Target, a bacterial acetyltransferase of the group that includes ribosomal protein N-acetylases: MQTKIDLKKLRLRPYKKCDAKFIVKWSKDEVAFRKWCSDRWQTYPITAEDMNRKYCDNNGDCIDEDNFYPMTLIDNNTVAGHLILRFTDKERTILRFGFVITDDSKRGLGYGKEMLSLALKYSFEILKVNKITLGVFDNNLAAYHCYKSVGFKEIENENKEENCFCDEIWSVSEMEMTKDDYFNKR

Starting design, a 92-residue minibinder: MVEAILSIFRAMRKAPAHIRVEMSEEIIEILENAPADVFSKPEVLEELLVNARIAYLLNIEKIDDDDEDAEDVKEAAKNLKRIEKELEKRLQ

The site centres on a largely hydrophobic patch of target residues Tyr69, Phe87, Tyr122, Ile126 and Leu127, covered by the binder's fourth helix. Charged residues flank it: target Asp66 meets the binder's first helix, Lys128 its fifth, and Arg11 and Lys16 the loop after the fourth. All complexes here are computer models, and every binding outcome is predicted from them rather than measured. Each variant is built on, and compared with, the best design so far, called the parent sequence.

## Variant 1

Glu88Ala is predicted to bind far more weakly. In the parent, Glu88 on the fifth helix forms a salt bridge with target Lys128. Alanine cannot supply that charge, and the variant has no reliable modelled pose, suggesting that the bridge helps anchor the binder.

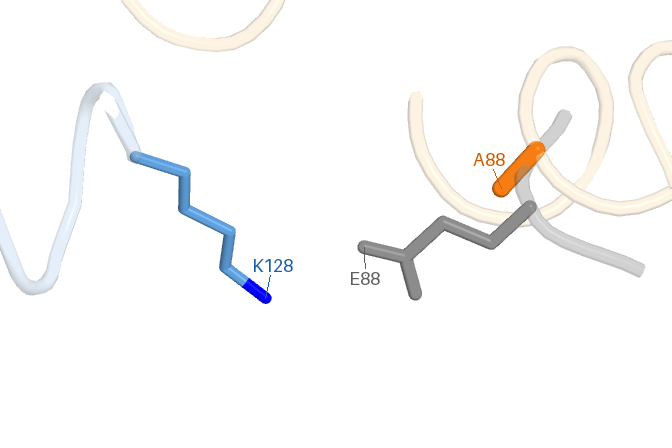
Glu88Ala beside target Lys128, with the old side chain in gray, the new one in orange and the target in blue. These views use one predicted model apiece and draw its polar contacts as dashes; some don't hold up in repeat predictions, and the text doesn't count them.

## Variant 2

Arg10Lys + Arg53Met + Asp65Tyr is predicted to be strongly deleterious. The parent's Arg10 pairs with target Asp66, its Arg53 rests against target Leu127 and Lys128, and its Asp65 bridges to target Arg11 and Lys16. The variant cannot be placed with confidence, and the loss cannot be assigned to one swap.

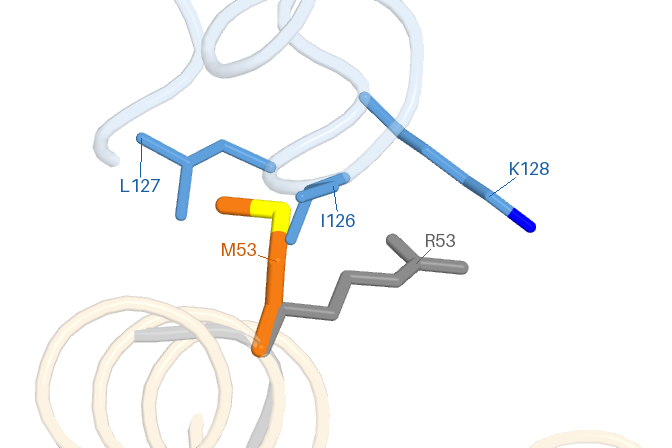
Arg53Met overlaid on the parent's pose, with target Ile126, Leu127 and Lys128.

## Variant 3

Lys62Gln is predicted to bind more tightly. Lysine in this binder loop only grazes target Pro14, whereas glutamine packs against it. A shorter, neutral side chain may settle more easily on the proline ring, apparently outweighing the lost salt bridge between binder Asp65 and target Lys16. This becomes the parent sequence.

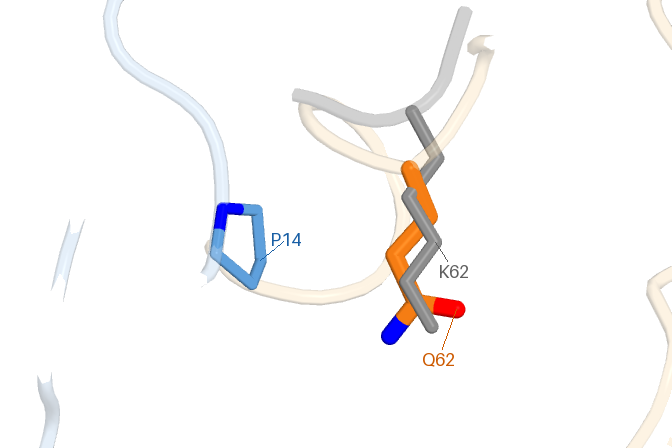
Lys62Gln next to target Pro14.

## Variant 4

Asn51Asp + Leu58Gly + Glu61Asp, all on the fourth helix, is predicted to weaken binding greatly. Binder Asn51 has no steady partner, but Leu58 lies against target Tyr69, and Glu61 hydrogen-bonds to target Tyr122 and the Arg11 backbone. No dependable pose emerges. Glycine may cost both packing and helix stability, and aspartate may be too short for those hydrogen bonds.

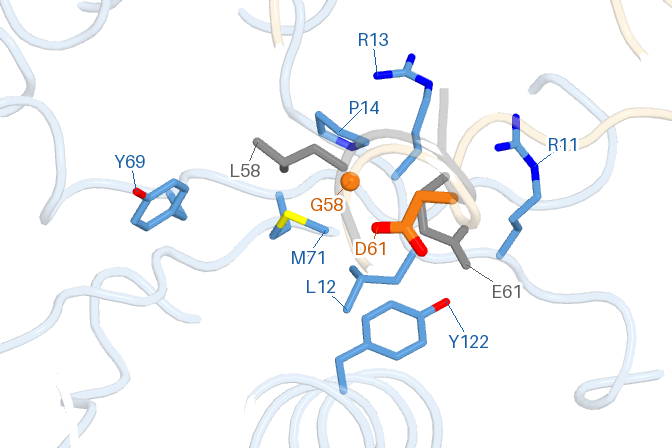
Leu58Gly and Glu61Asp overlaid on the parent's pose, near target Arg11, Tyr69 and Tyr122.

## Variant 5

Arg53Asp is predicted to bind much worse. Binder Arg53 sits near the like charge of target Lys128, so an acid might look attractive, yet the variant finds no convincing pose. Arginine's long chain also packs against target Leu127 and Lys128, which probably matters more than the repulsion.

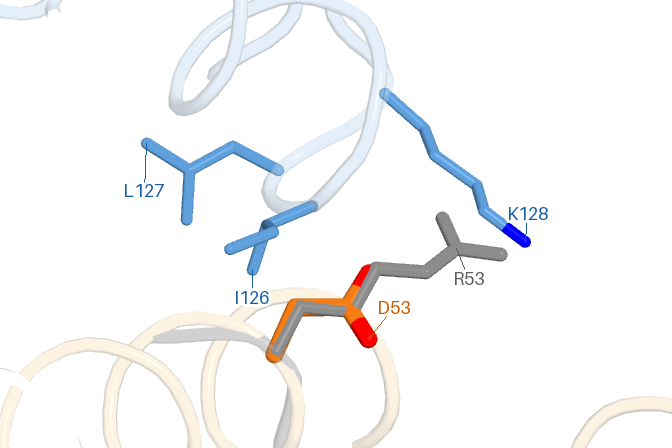
Arg53Asp overlaid on the parent's pose, with target Ile126, Leu127 and Lys128.

## Variant 6

With Glu84Arg, binding is predicted to be far weaker. Binder Glu84 forms a salt bridge with target Lys128, while the arginine merely brushes target Ile126, and binder Glu88 loses its own bridge to Lys128. New contacts, from binder Arg13 to the target Glu65 backbone and from binder Glu61 to target Leu12, do not appear to compensate.

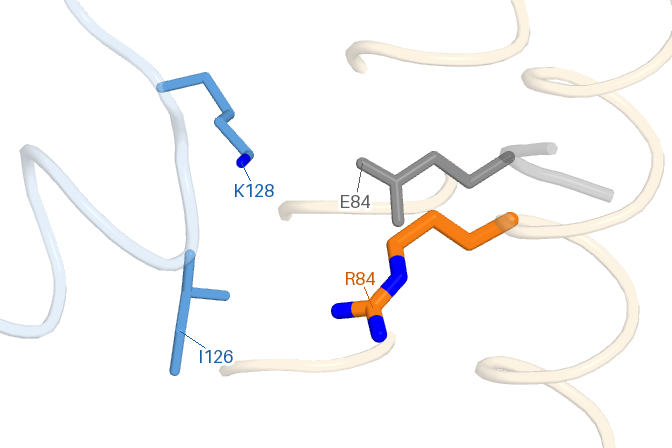
Glu84Arg with target Ile126 and Lys128.

## Variant 7

Ile54Val + Glu61Thr + Lys89Arg is predicted to bind far more tightly. Binder Val54 keeps isoleucine's contacts with target Tyr69, Phe87 and Leu127. Thr61 still packs against target Tyr122 but gives up glutamate's hydrogen bonds, and position 89 has no steady target contact before or after. Smaller side chains might let the fourth helix seat better, but the contacts do not explain the gain or single out a swap. All three pass into the parent sequence.

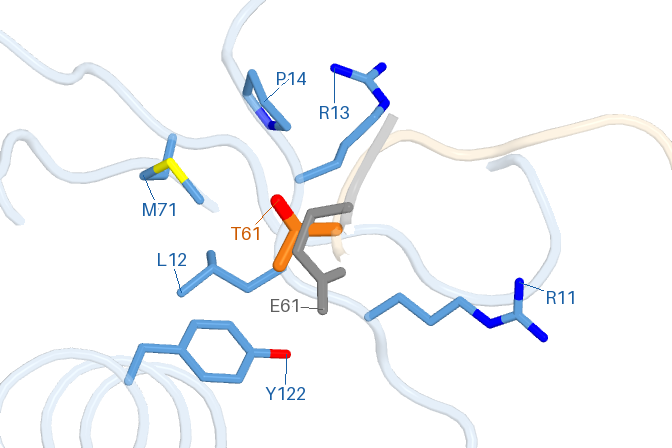
Glu61Thr among target residues including Arg11, Met71 and Tyr122.

## Variant 8

Arg53Asp + Thr61Lys + Glu88Gln is predicted to be highly deleterious. The swaps replace binder residues that engage target Leu127, Tyr122 and Lys128, and no trustworthy pose remains. The result fits the earlier losses from Arg53Asp alone and from removing the charge at position 88, so it says little about Lys61.

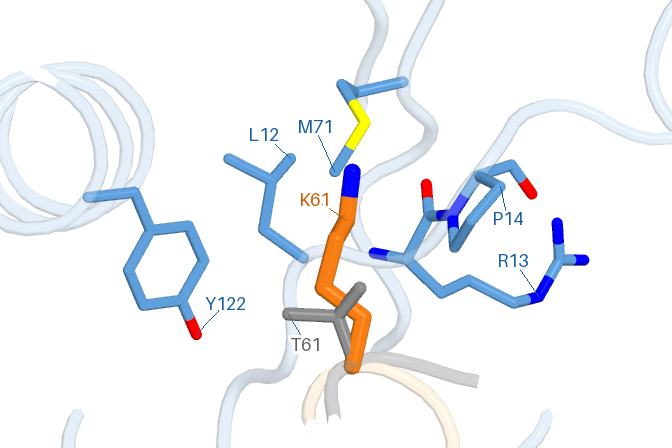
Thr61Lys overlaid on the parent's pose, near target Pro14, Met71 and Tyr122.

## Variant 9

Glu47Arg is predicted to be neutral. Binder Glu47, on the fourth helix, hardly reaches target Arg92, and arginine puts a like charge nearby at no evident cost. This edge of the interface may be exposed enough for water to screen the charges. The swap is not kept.

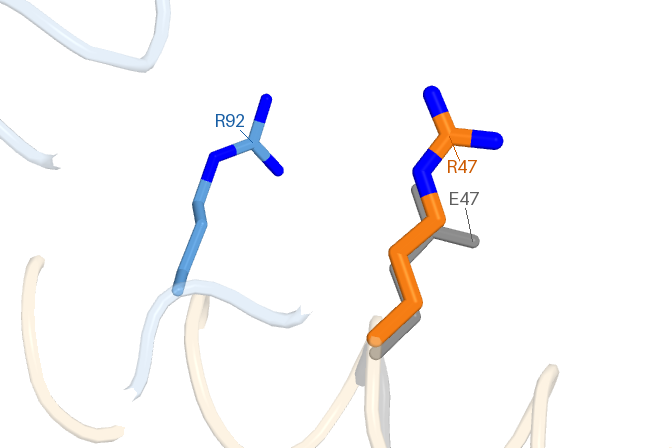
Glu47Arg beside target Arg92.

## Variant 10

Arg53Phe + Leu57Gln + Leu58Met is predicted to weaken binding sharply. The parent's Leu57 nestles against target Tyr122, Ile126 and Leu127, with Arg53 on target Leu127 and Lys128 and Leu58 on target Tyr69. Polar glutamine plausibly suits this greasy surface poorly, although the variant's placement is uncertain and the other swaps may contribute.

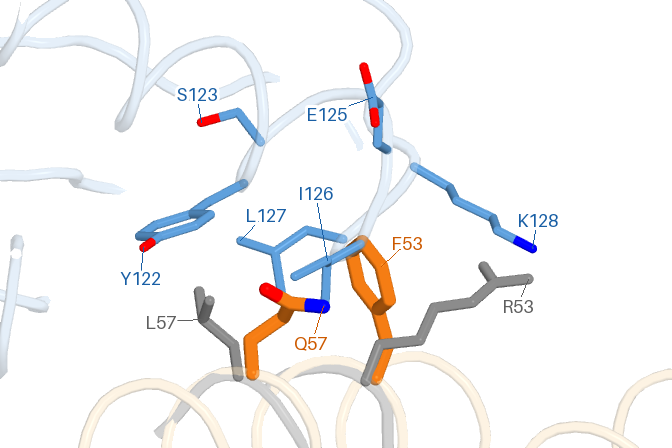
Arg53Phe and Leu57Gln overlaid on the parent's pose, near target Tyr122, Ile126, Leu127 and Lys128.

## Variant 11

Arg13Tyr + Val50Ile + Arg53Ile is predicted to bind far worse. Binder Arg13 makes a salt bridge with target Asp66 and hydrogen bonds to target Tyr69 and the Glu65 backbone, a network that tyrosine is unlikely to reproduce. Binder Val50, which leans on target Arg92, and Arg53 change too. With no reliable pose and three swaps at once, the cause stays open.

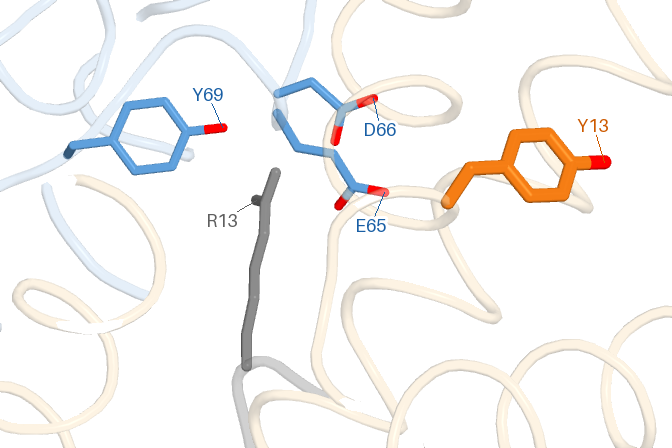
Arg13Tyr overlaid on the parent's pose, with target Glu65, Asp66 and Tyr69.

## Variant 12

Ala4Leu is predicted to leave binding about the same. Neither side chain at this first-helix position makes lasting contact with the target, so the added bulk presumably has nothing to engage. The parent sequence stands.

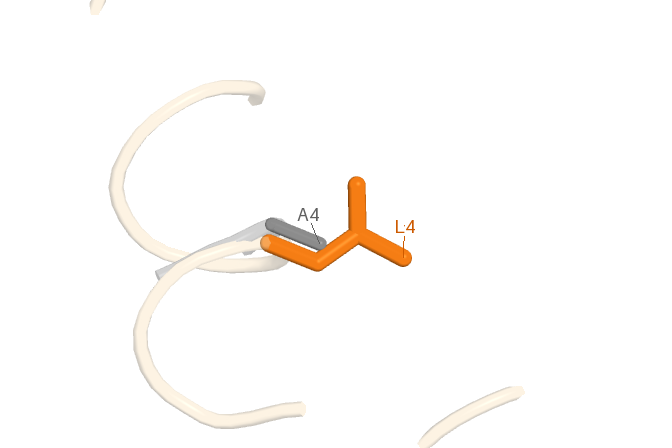
Ala4Leu, with no target residue close enough to draw.

## Variant 13

Asp65Ala is predicted to be neutral. This binder loop residue forms salt bridges in the starting design, but it has no steady target partner in the current parent, and neither does alanine. That probably makes its charge dispensable here. Asp65 stays.

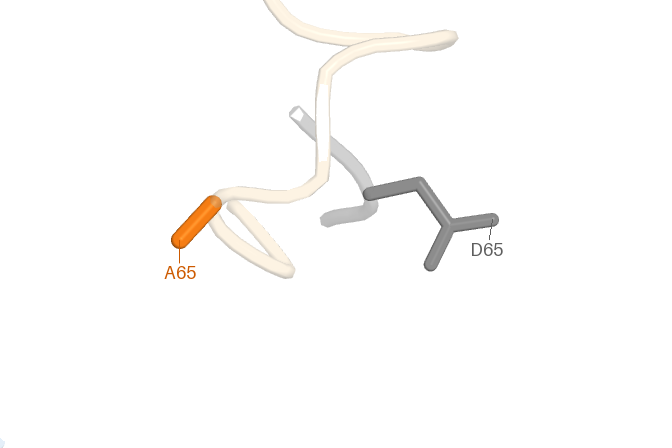
Asp65Ala with the parent overlaid on the variant's pose and no target residue close enough to draw.

## Variant 14

Arg53Glu + Val54Ile + Tyr56Phe is predicted to bind much more weakly. The variant has no credible pose to inspect. Binder Ile54 is compatible with docking in earlier parents, and Phe56 retains the ring that Tyr56 offers target Ile126. Suspicion therefore falls on the loss of Arg53, though this variant does not isolate it.

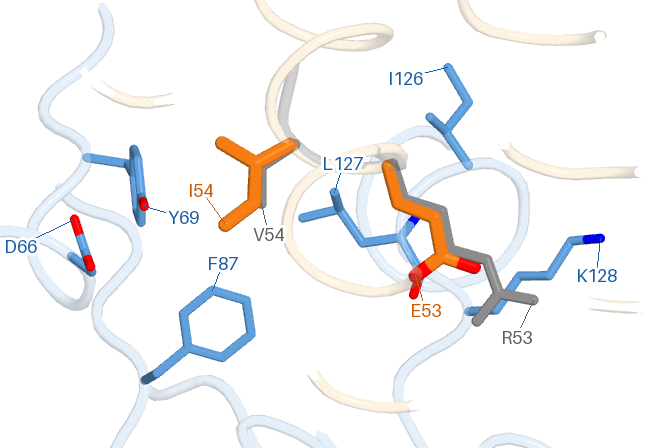
Arg53Glu and Val54Ile overlaid on the parent's pose, near target Tyr69, Phe87, Leu127 and Lys128.

## Variant 15

Arg10Lys + Leu57Phe + Val73Asp is predicted to bind about as well as the parent. Binder Lys10 keeps the parent's salt bridge to target Glu65 but loses the one to Asp66. Phe57 stays on target Tyr122 and Leu127 while trading Ile126 for Met71, and binder position 73 remains without a steady partner. Binder Ile60 and Thr61 gain packing on target Tyr122 and Met71, respectively. Gains and losses may cancel, and the swaps are not carried forward.

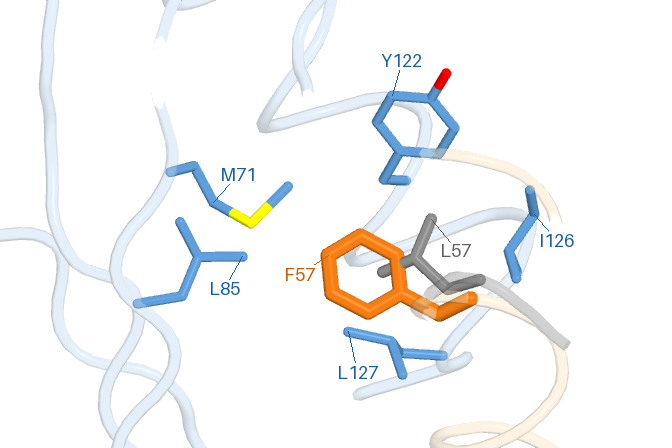
Leu57Phe with target Met71, Leu85, Tyr122, Ile126 and Leu127.

## Variant 16

Arg10Gln + Arg13Gln + Leu57Tyr is predicted to be severely deleterious. The glutamines remove the binder charges that pair with target Glu65 and Asp66, while tyrosine brings a hydroxyl to the hydrophobic patch around target Leu127. Either change could explain why the model cannot settle on a pose.

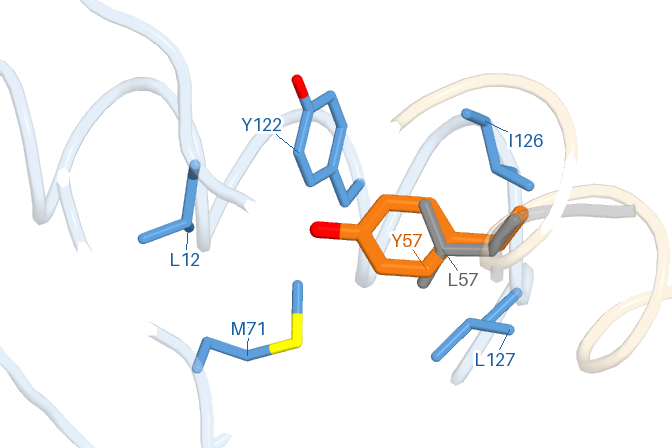
Leu57Tyr overlaid on the parent's pose, near target Met71, Tyr122, Ile126 and Leu127.

## Final design

The best design is variant 7, which carries Ile54Val + Glu61Thr + Lys62Gln + Lys89Arg. It is predicted to bind far better than the starting design, and its interface is modelled with confidence.

Final sequence: MVEAILSIFRAMRKAPAHIRVEMSEEIIEILENAPADVFSKPEVLEELLVNARVAYLLNITQIDDDDEDAEDVKEAAKNLKRIEKELERRLQ

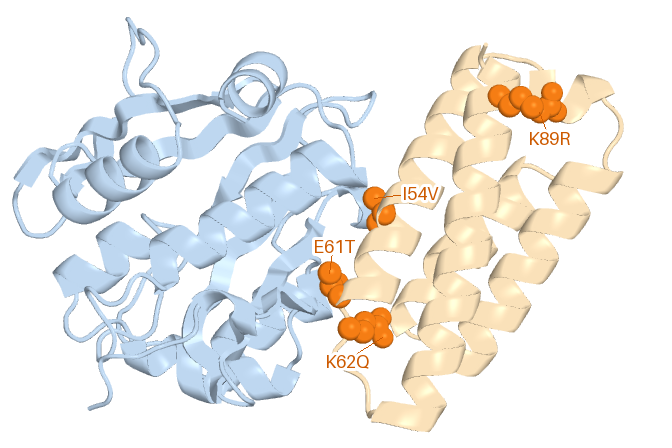
The final complex, with the target in pale blue, the binder in pale orange and the side chains that differ from the start as orange spheres.

## What this target wants

The predictions favor a hydrophobic face on the binder's fourth helix, with Val54, Tyr56, Leu57 and Leu58 covering the target patch of Tyr69, Phe87, Tyr122, Ile126 and Leu127. Phenylalanine at binder position 57 appears tolerated. Compact Val54 and Thr61 are favored as a set with Arg89, and glutamine at 62, against target Pro14, helps on its own.

Around this core, the models favor complementary charges: binder Arg13 and a basic residue at 10 facing target Glu65 and Asp66, and glutamates at binder positions 84 and 88 facing target Lys128. Binder Arg53 is best retained despite its like-charged neighbor, since every variant replacing it is predicted to bind far worse, although only aspartate is tested alone.

The predictions argue against removing or reversing those charges and, less directly, against polar residues at 57 or glycine at 58. The single swaps at binder positions 4, 47 and 65, where the parent has little or no contact, make no appreciable predicted difference.